The target is a bacterial toxin of the RelE/StbE addiction module family.

Target sequence: MFEIKIAPQAAADLLEIKDYIENELQNPIAAHNTISKIIETYENLTVFPNVGIPVEKYVSFPTDYKFVLANNYSIFYRIEDEVIRIVRILYSRRDFVRILFGENSK

Starting nanobody, numbered sequentially along its chain: QLQLVESGGGLVQAGGSMRLSCAASGSISTDNAGWHRQAPGKQRELVAAIYNGNIYYDDSVKGRFTISRDNTKNTVYLQMNSLKVEDTAVYYCARVRYGGSLELYWGQGTQVTVSS

All the structures and effects on binding described here are computed predictions, and none was measured in a laboratory.

What happens if the starting nanobody, our first baseline, takes two mutations in its CDR3 loop, Val96 to Thr and Glu103 to Pro? The mutant ranks lower. Threonine adds a polar hydroxyl, while proline removes a charge and restricts the backbone. Neither design is placed reliably on the target, however, so contacts cannot explain the drop.

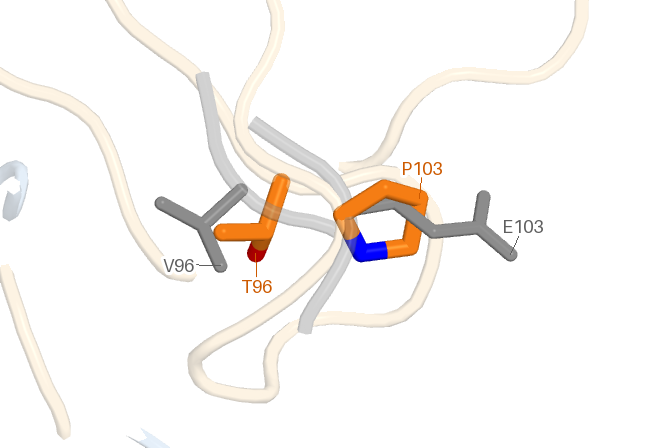
Val96 to Thr and Glu103 to Pro, with the old binder overlaid on the new pose, old side chains gray and new ones orange; target residues, blue in the close-ups, are too distant to appear here. Each close-up shows one of several predicted models, with close polar atoms joined by dashes; the text goes by what most predictions agree on, which may be fewer bonds.

How does the nanobody fare with Ala33 to Ile in CDR1 and Tyr51 to His in CDR2? It comes out behind in the prediction. One side chain becomes bulkier and the other becomes a smaller polar ring, but the docking remains uncertain and neither mutation can be singled out.

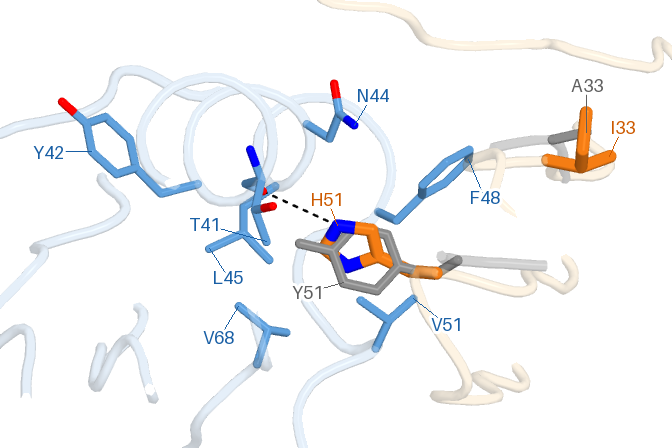
Tyr51 to His and Ala33 to Ile, with target residues including Thr41, Leu45 and Phe48.

Does a single added hydroxyl matter, as in Ala94 to Ser at the base of CDR3? Predicted affinity is lower. The position may prefer a nonpolar side chain, although without a dependable pose for either design this is only a guess.

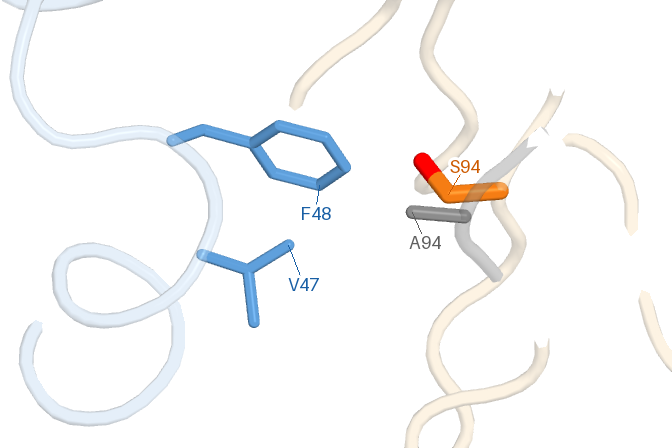
Ala94 to Ser, beside the target's Val47 and Phe48.

What about removing a hydroxyl, with Tyr51 to Phe in CDR2? This mutant ranks far higher and becomes the baseline. Where the tyrosine version had no settled placement, Phe51 nestles among the target's Thr41, Asn44, Leu45, Phe48, Val51 and Val68. Much of that pocket is hydrophobic. A likely reading is that it suits a plain aromatic ring, whereas tyrosine's hydroxyl would be crowded or buried without a good hydrogen-bond partner.

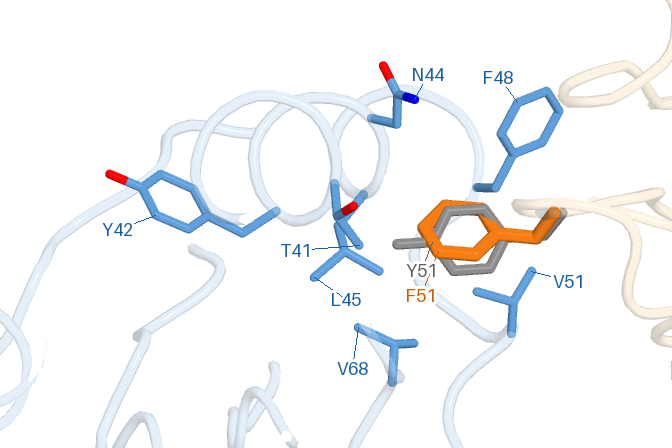
Tyr51 to Phe, among the target's Thr41, Tyr42, Asn44, Leu45, Phe48, Val51 and Val68.

From this baseline, what follows from Phe51 to Ala together with Val96 to Pro? Predicted affinity is far lower. In the baseline, Phe51 occupies its pocket and Val96 rests against the target's Val47 and Phe48, but the mutant cannot be placed with confidence. Alanine would leave the pocket largely empty and proline could reshape CDR3, so either or both may be responsible.

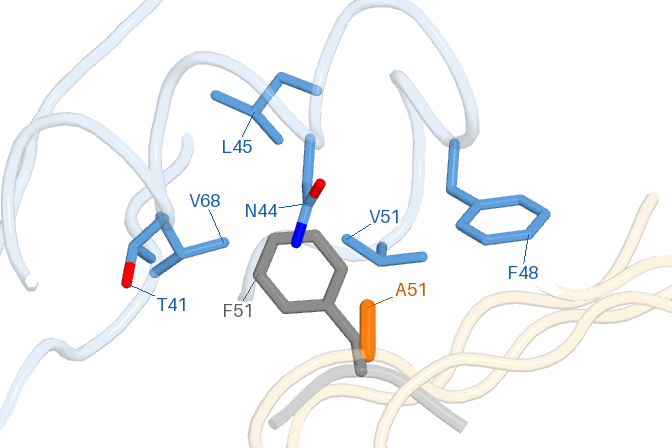
Phe51 to Ala, with target residues including Leu45, Phe48 and Val68.

How does Ala49 to Leu in CDR2 compare? It falls far behind in the prediction. The methyl group of Ala49 lies against the target's Phe48, and with leucine there is no longer a reliable pose. Leucine is chemically a reasonable neighbor for an aromatic ring, so its size is the more plausible problem.

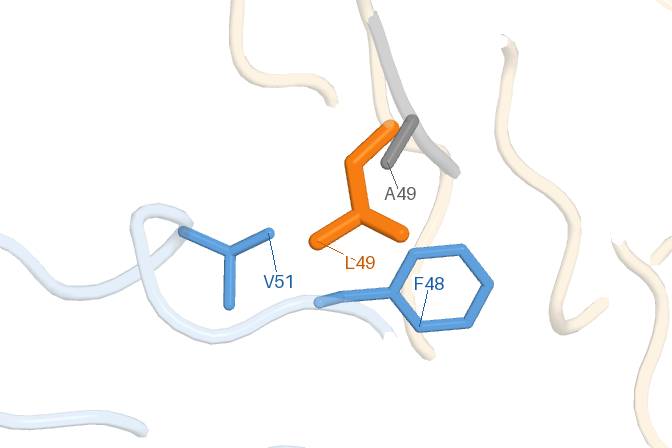
Ala49 to Leu, overlaid on the baseline pose near the target's Phe48 and Val51.

And what does Ala49 to Val do at the same position? It too ranks far lower. Valine keeps the contact with the target's Phe48 and reaches its Val51 as well. Elsewhere, the nanobody's Leu102 meets the target's Glu43, while its His36 loses packing against the target's Val47. These shifts suggest that even modest bulk here changes how the nanobody sits, and they show that new contacts need not mean a better fit.

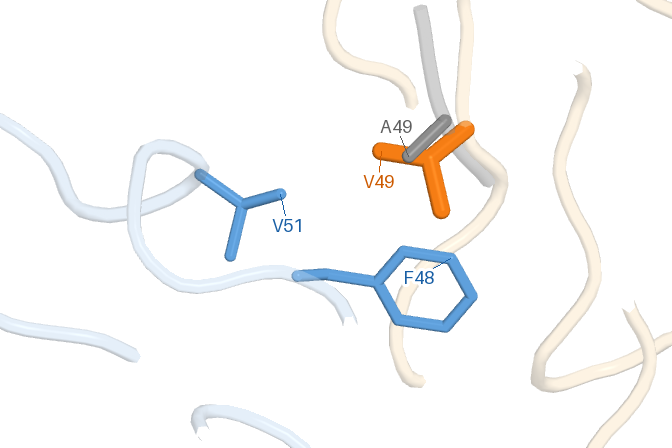
Ala49 to Val, next to the target's Phe48 and Val51.

What is the effect of shortening a CDR3 side chain, Leu104 to Val? Predicted affinity is higher, and Val104 joins Phe51 in the baseline. Both leucine and valine touch the target's Val47, but in the mutant the nanobody's framework residue Trp106 touches it too. The shorter side chain may let this hydrophobic cluster close more snugly around Val47.

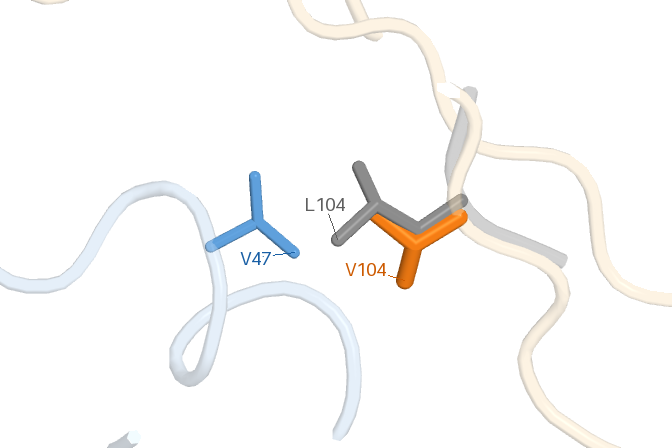
Leu104 to Val, beside the target's Val47.

Where does a mutant with Asn54 to Arg in CDR2 and Tyr98 to Trp in CDR3 land? It comes out ahead in the prediction, and both mutations are carried into the baseline. Asn54 had no consistent partner, whereas the long arginine side chain lies against the target's Ile53, a packing contact rather than a salt bridge. Trp98 keeps tyrosine's contacts with the target's Glu40 and Glu43 and extends to Ile39 on the same helix. Each plausibly covers more nonpolar surface, but their contributions cannot be separated.

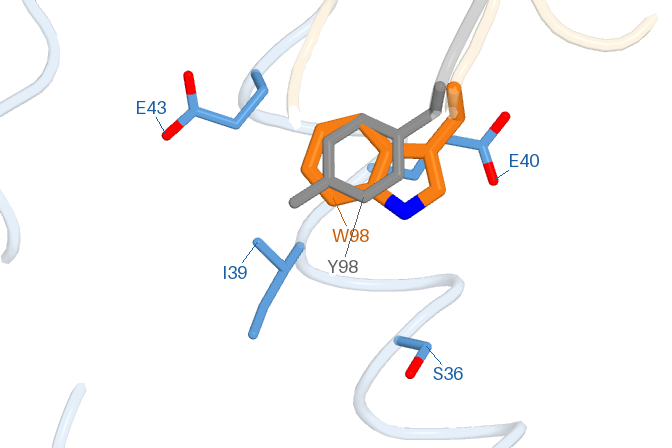
Tyr98 to Trp, with the target's Ser36, Ile39, Glu40 and Glu43.

What if arginine also goes into CDR1 and CDR3, through Gly34 to Arg and Ala94 to Arg? The mutant ranks far below the baseline. Gly34 only grazes the target's Phe48 and Ala94 sits against it, and with the arginines the docking becomes uncertain. Long, charged side chains are probably hard to accommodate around that hydrophobic ring, though the pair does not reveal which matters more.

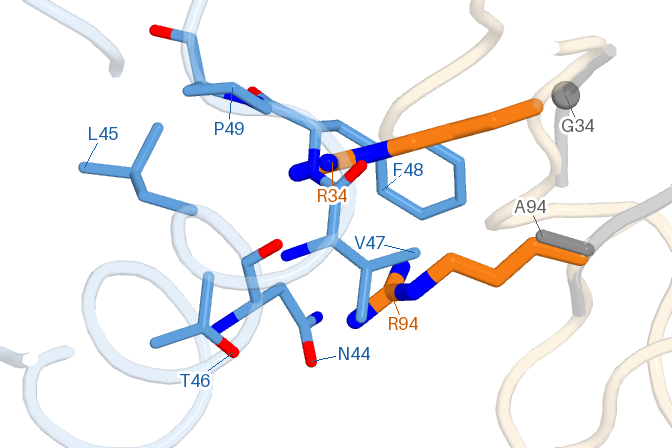
Gly34 to Arg and Ala94 to Arg, overlaid on the baseline pose with the target's Asn44 through Pro49.

How do aromatic replacements fare, with Gly34 to Phe and Phe51 to Trp? Predicted affinity is much lower. Both original residues border the target's Phe48, the glycine lightly and the phenylalanine from within its pocket, and the mutant has no trustworthy placement. The new side chains suit a hydrophobic patch chemically, so crowding at one or both positions is the likelier cause.

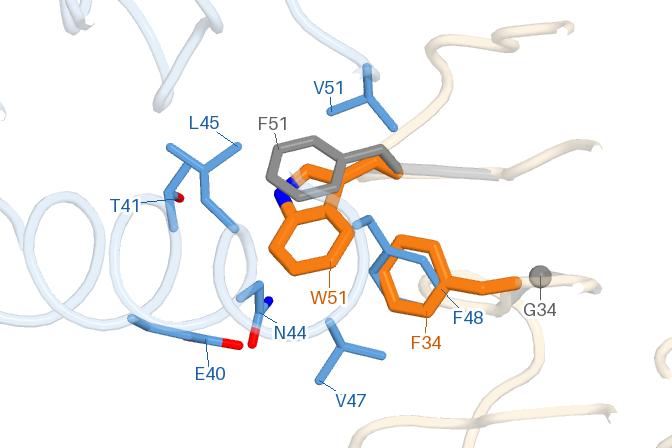
Phe51 to Trp and Gly34 to Phe, overlaid on the baseline pose with target residues including Asn44, Leu45 and Phe48.

What comes of Ala33 to Met in CDR1? This mutant ranks lower. Methionine, like alanine, only brushes the target's Phe48. The nanobody's Asn32 gains a hydrogen bond to the target's Asn44 and a contact with Phe48, and its Val96 also reaches Asn44. In exchange, its Phe51 loses the target's Leu45 and its Ala94 loses Phe48. The central packing appears to be worth more than the contacts that replace it.

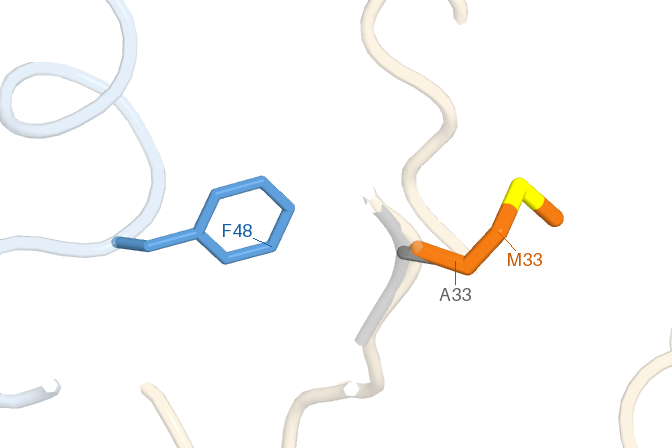
Ala33 to Met, near the target's Phe48.

How does Gly34 to Leu perform on its own? It comes out far behind in the prediction. Glycine's light touch on the target's Phe48 gives way to a complex with no clear arrangement. Every larger residue tried here belongs to a mutant that ranks far lower, and this one isolates the position. Glycine probably leaves room for the target's ring, though it may also matter for the nanobody's own shape.

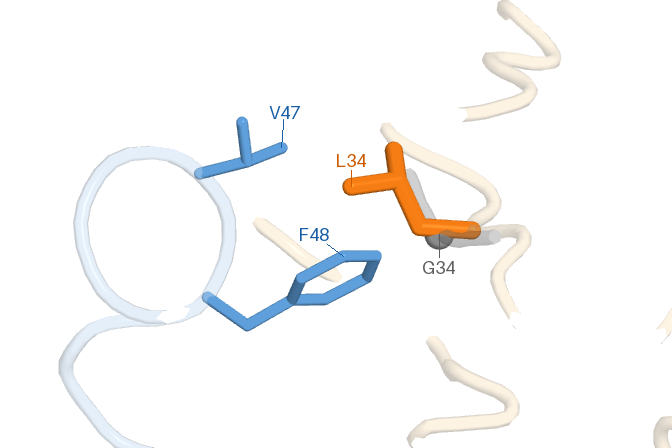
Gly34 to Leu, with the target's Val47 and Phe48.

What changes when a ring gives way to a small amide, with Tyr56 to Asn in CDR2? Predicted affinity is about the same, and the baseline keeps its tyrosine. Tyr56 lies against the target's Asn50 and Val51, while asparagine retains only Val51. The ring and its contact with Asn50 therefore seem to contribute little that asparagine cannot match.

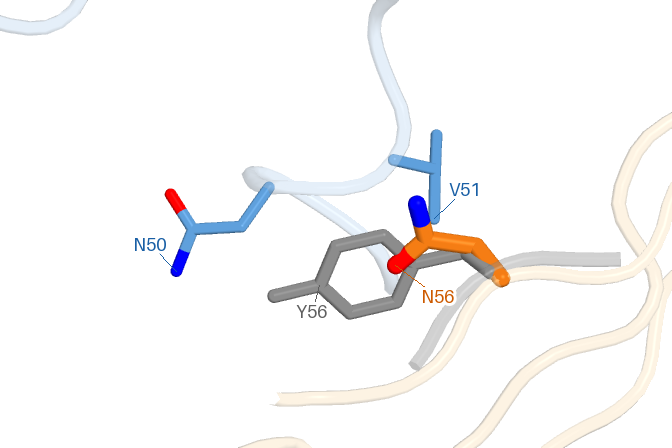
Tyr56 to Asn, beside the target's Asn50 and Val51.

What does Phe51 to Trp do when it is the only mutation? It ranks far lower. Tryptophan stays in the same pocket but no longer touches the target's Leu45. The neighboring nanobody residue Asn52 loses its hydrogen bonds to the target's Thr41 and the backbone of Leu69, and the nanobody's Ala94 parts from the target's Phe48. The larger ring seems to prop the surfaces apart, which agrees with a pocket that also disfavors tyrosine.

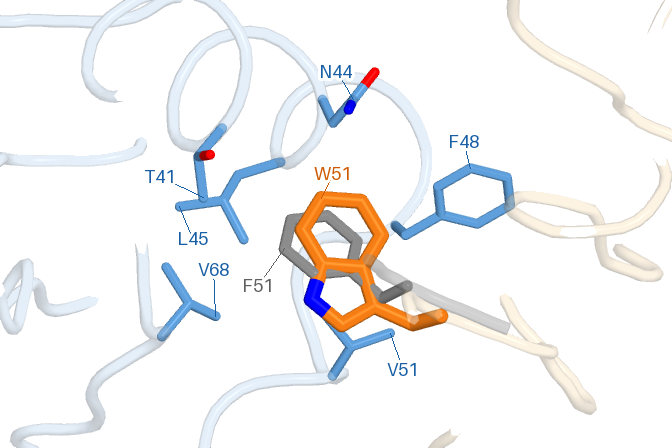
Phe51 to Trp, among the target's Thr41, Asn44, Leu45, Phe48, Val51 and Val68.

How does the CDR2 pair Ala49 to Trp and Tyr56 to Leu compare with the baseline? Its predicted affinity is far lower. Ala49 met the target's Phe48 and Tyr56 met its Asn50 and Val51, but the mutant cannot be positioned reliably. Tryptophan is the natural suspect, since valine and leucine at position 49 each ranked far lower alone, although a cost from Leu56 cannot be excluded.

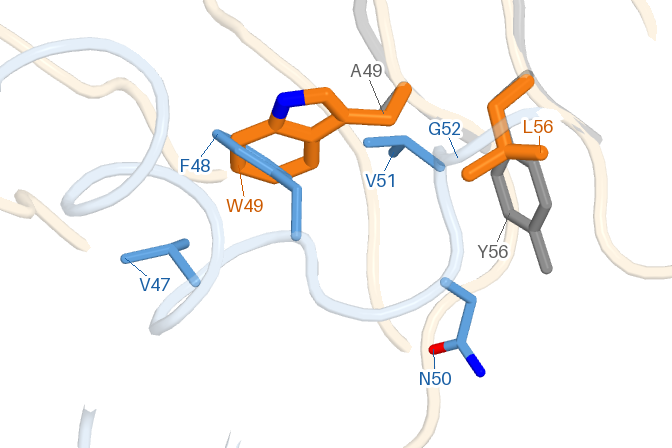
Tyr56 to Leu and Ala49 to Trp, overlaid on the baseline pose with target residues including Phe48, Asn50 and Val51.

The best design overall carries Tyr51 to Phe, Asn54 to Arg, Tyr98 to Trp and Leu104 to Val. It ranks far higher than the starting nanobody, and its interface is predicted with confidence.

Its sequence is: QLQLVESGGGLVQAGGSMRLSCAASGSISTDNAGWHRQAPGKQRELVAAIFNGRIYYDDSVKGRFTISRDNTKNTVYLQMNSLKVEDTAVYYCARVRWGGSLEVYWGQGTQVTVSS

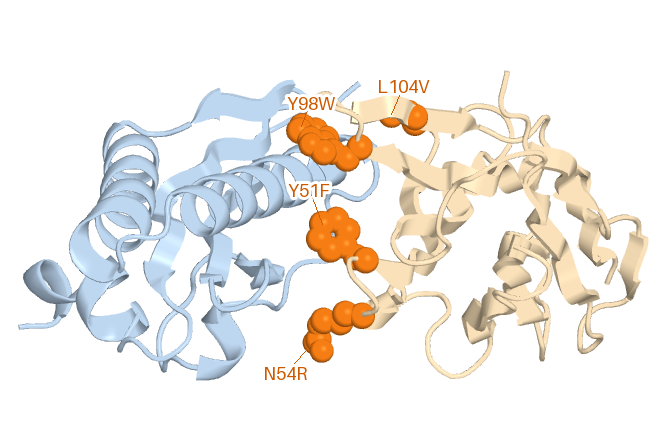
The whole final complex, with the target pale blue, the nanobody pale orange and the side chains that differ from the start as orange spheres.

The predictions favor a binder that fits closely around the target's Val47 and Phe48 and fills the adjoining pocket lined by Leu45, Val51 and Val68. Of the residues tried at nanobody position 51, phenylalanine suits that pocket best, with Asn52 beside it making hydrogen bonds to the target's Thr41 and Leu69 backbone. Around the target's Phe48, they favor small residues at the nanobody's Gly34, Ala49 and probably Ala94, accompanied by the nonpolar Leu46 and Val96. The target's Val47 is held by the nanobody's Val96, Val104 and Trp106 and by a hydrogen bond from His36 to its backbone, with valine preferred to leucine at position 104.

Farther out, the nanobody's Arg54 and Trp98 are favored as a pair, their large side chains reaching the target's Ile53 and Ile39, while position 56 accepts either tyrosine or asparagine. What the predictions disfavor is added bulk at nanobody positions 33, 34 and 49, a hydroxyl or a larger ring at 51, and, less certainly, polar or charged side chains at 94. Extra contacts are best sought at the edges, where they are less likely to disturb the close fit around the target's Phe48.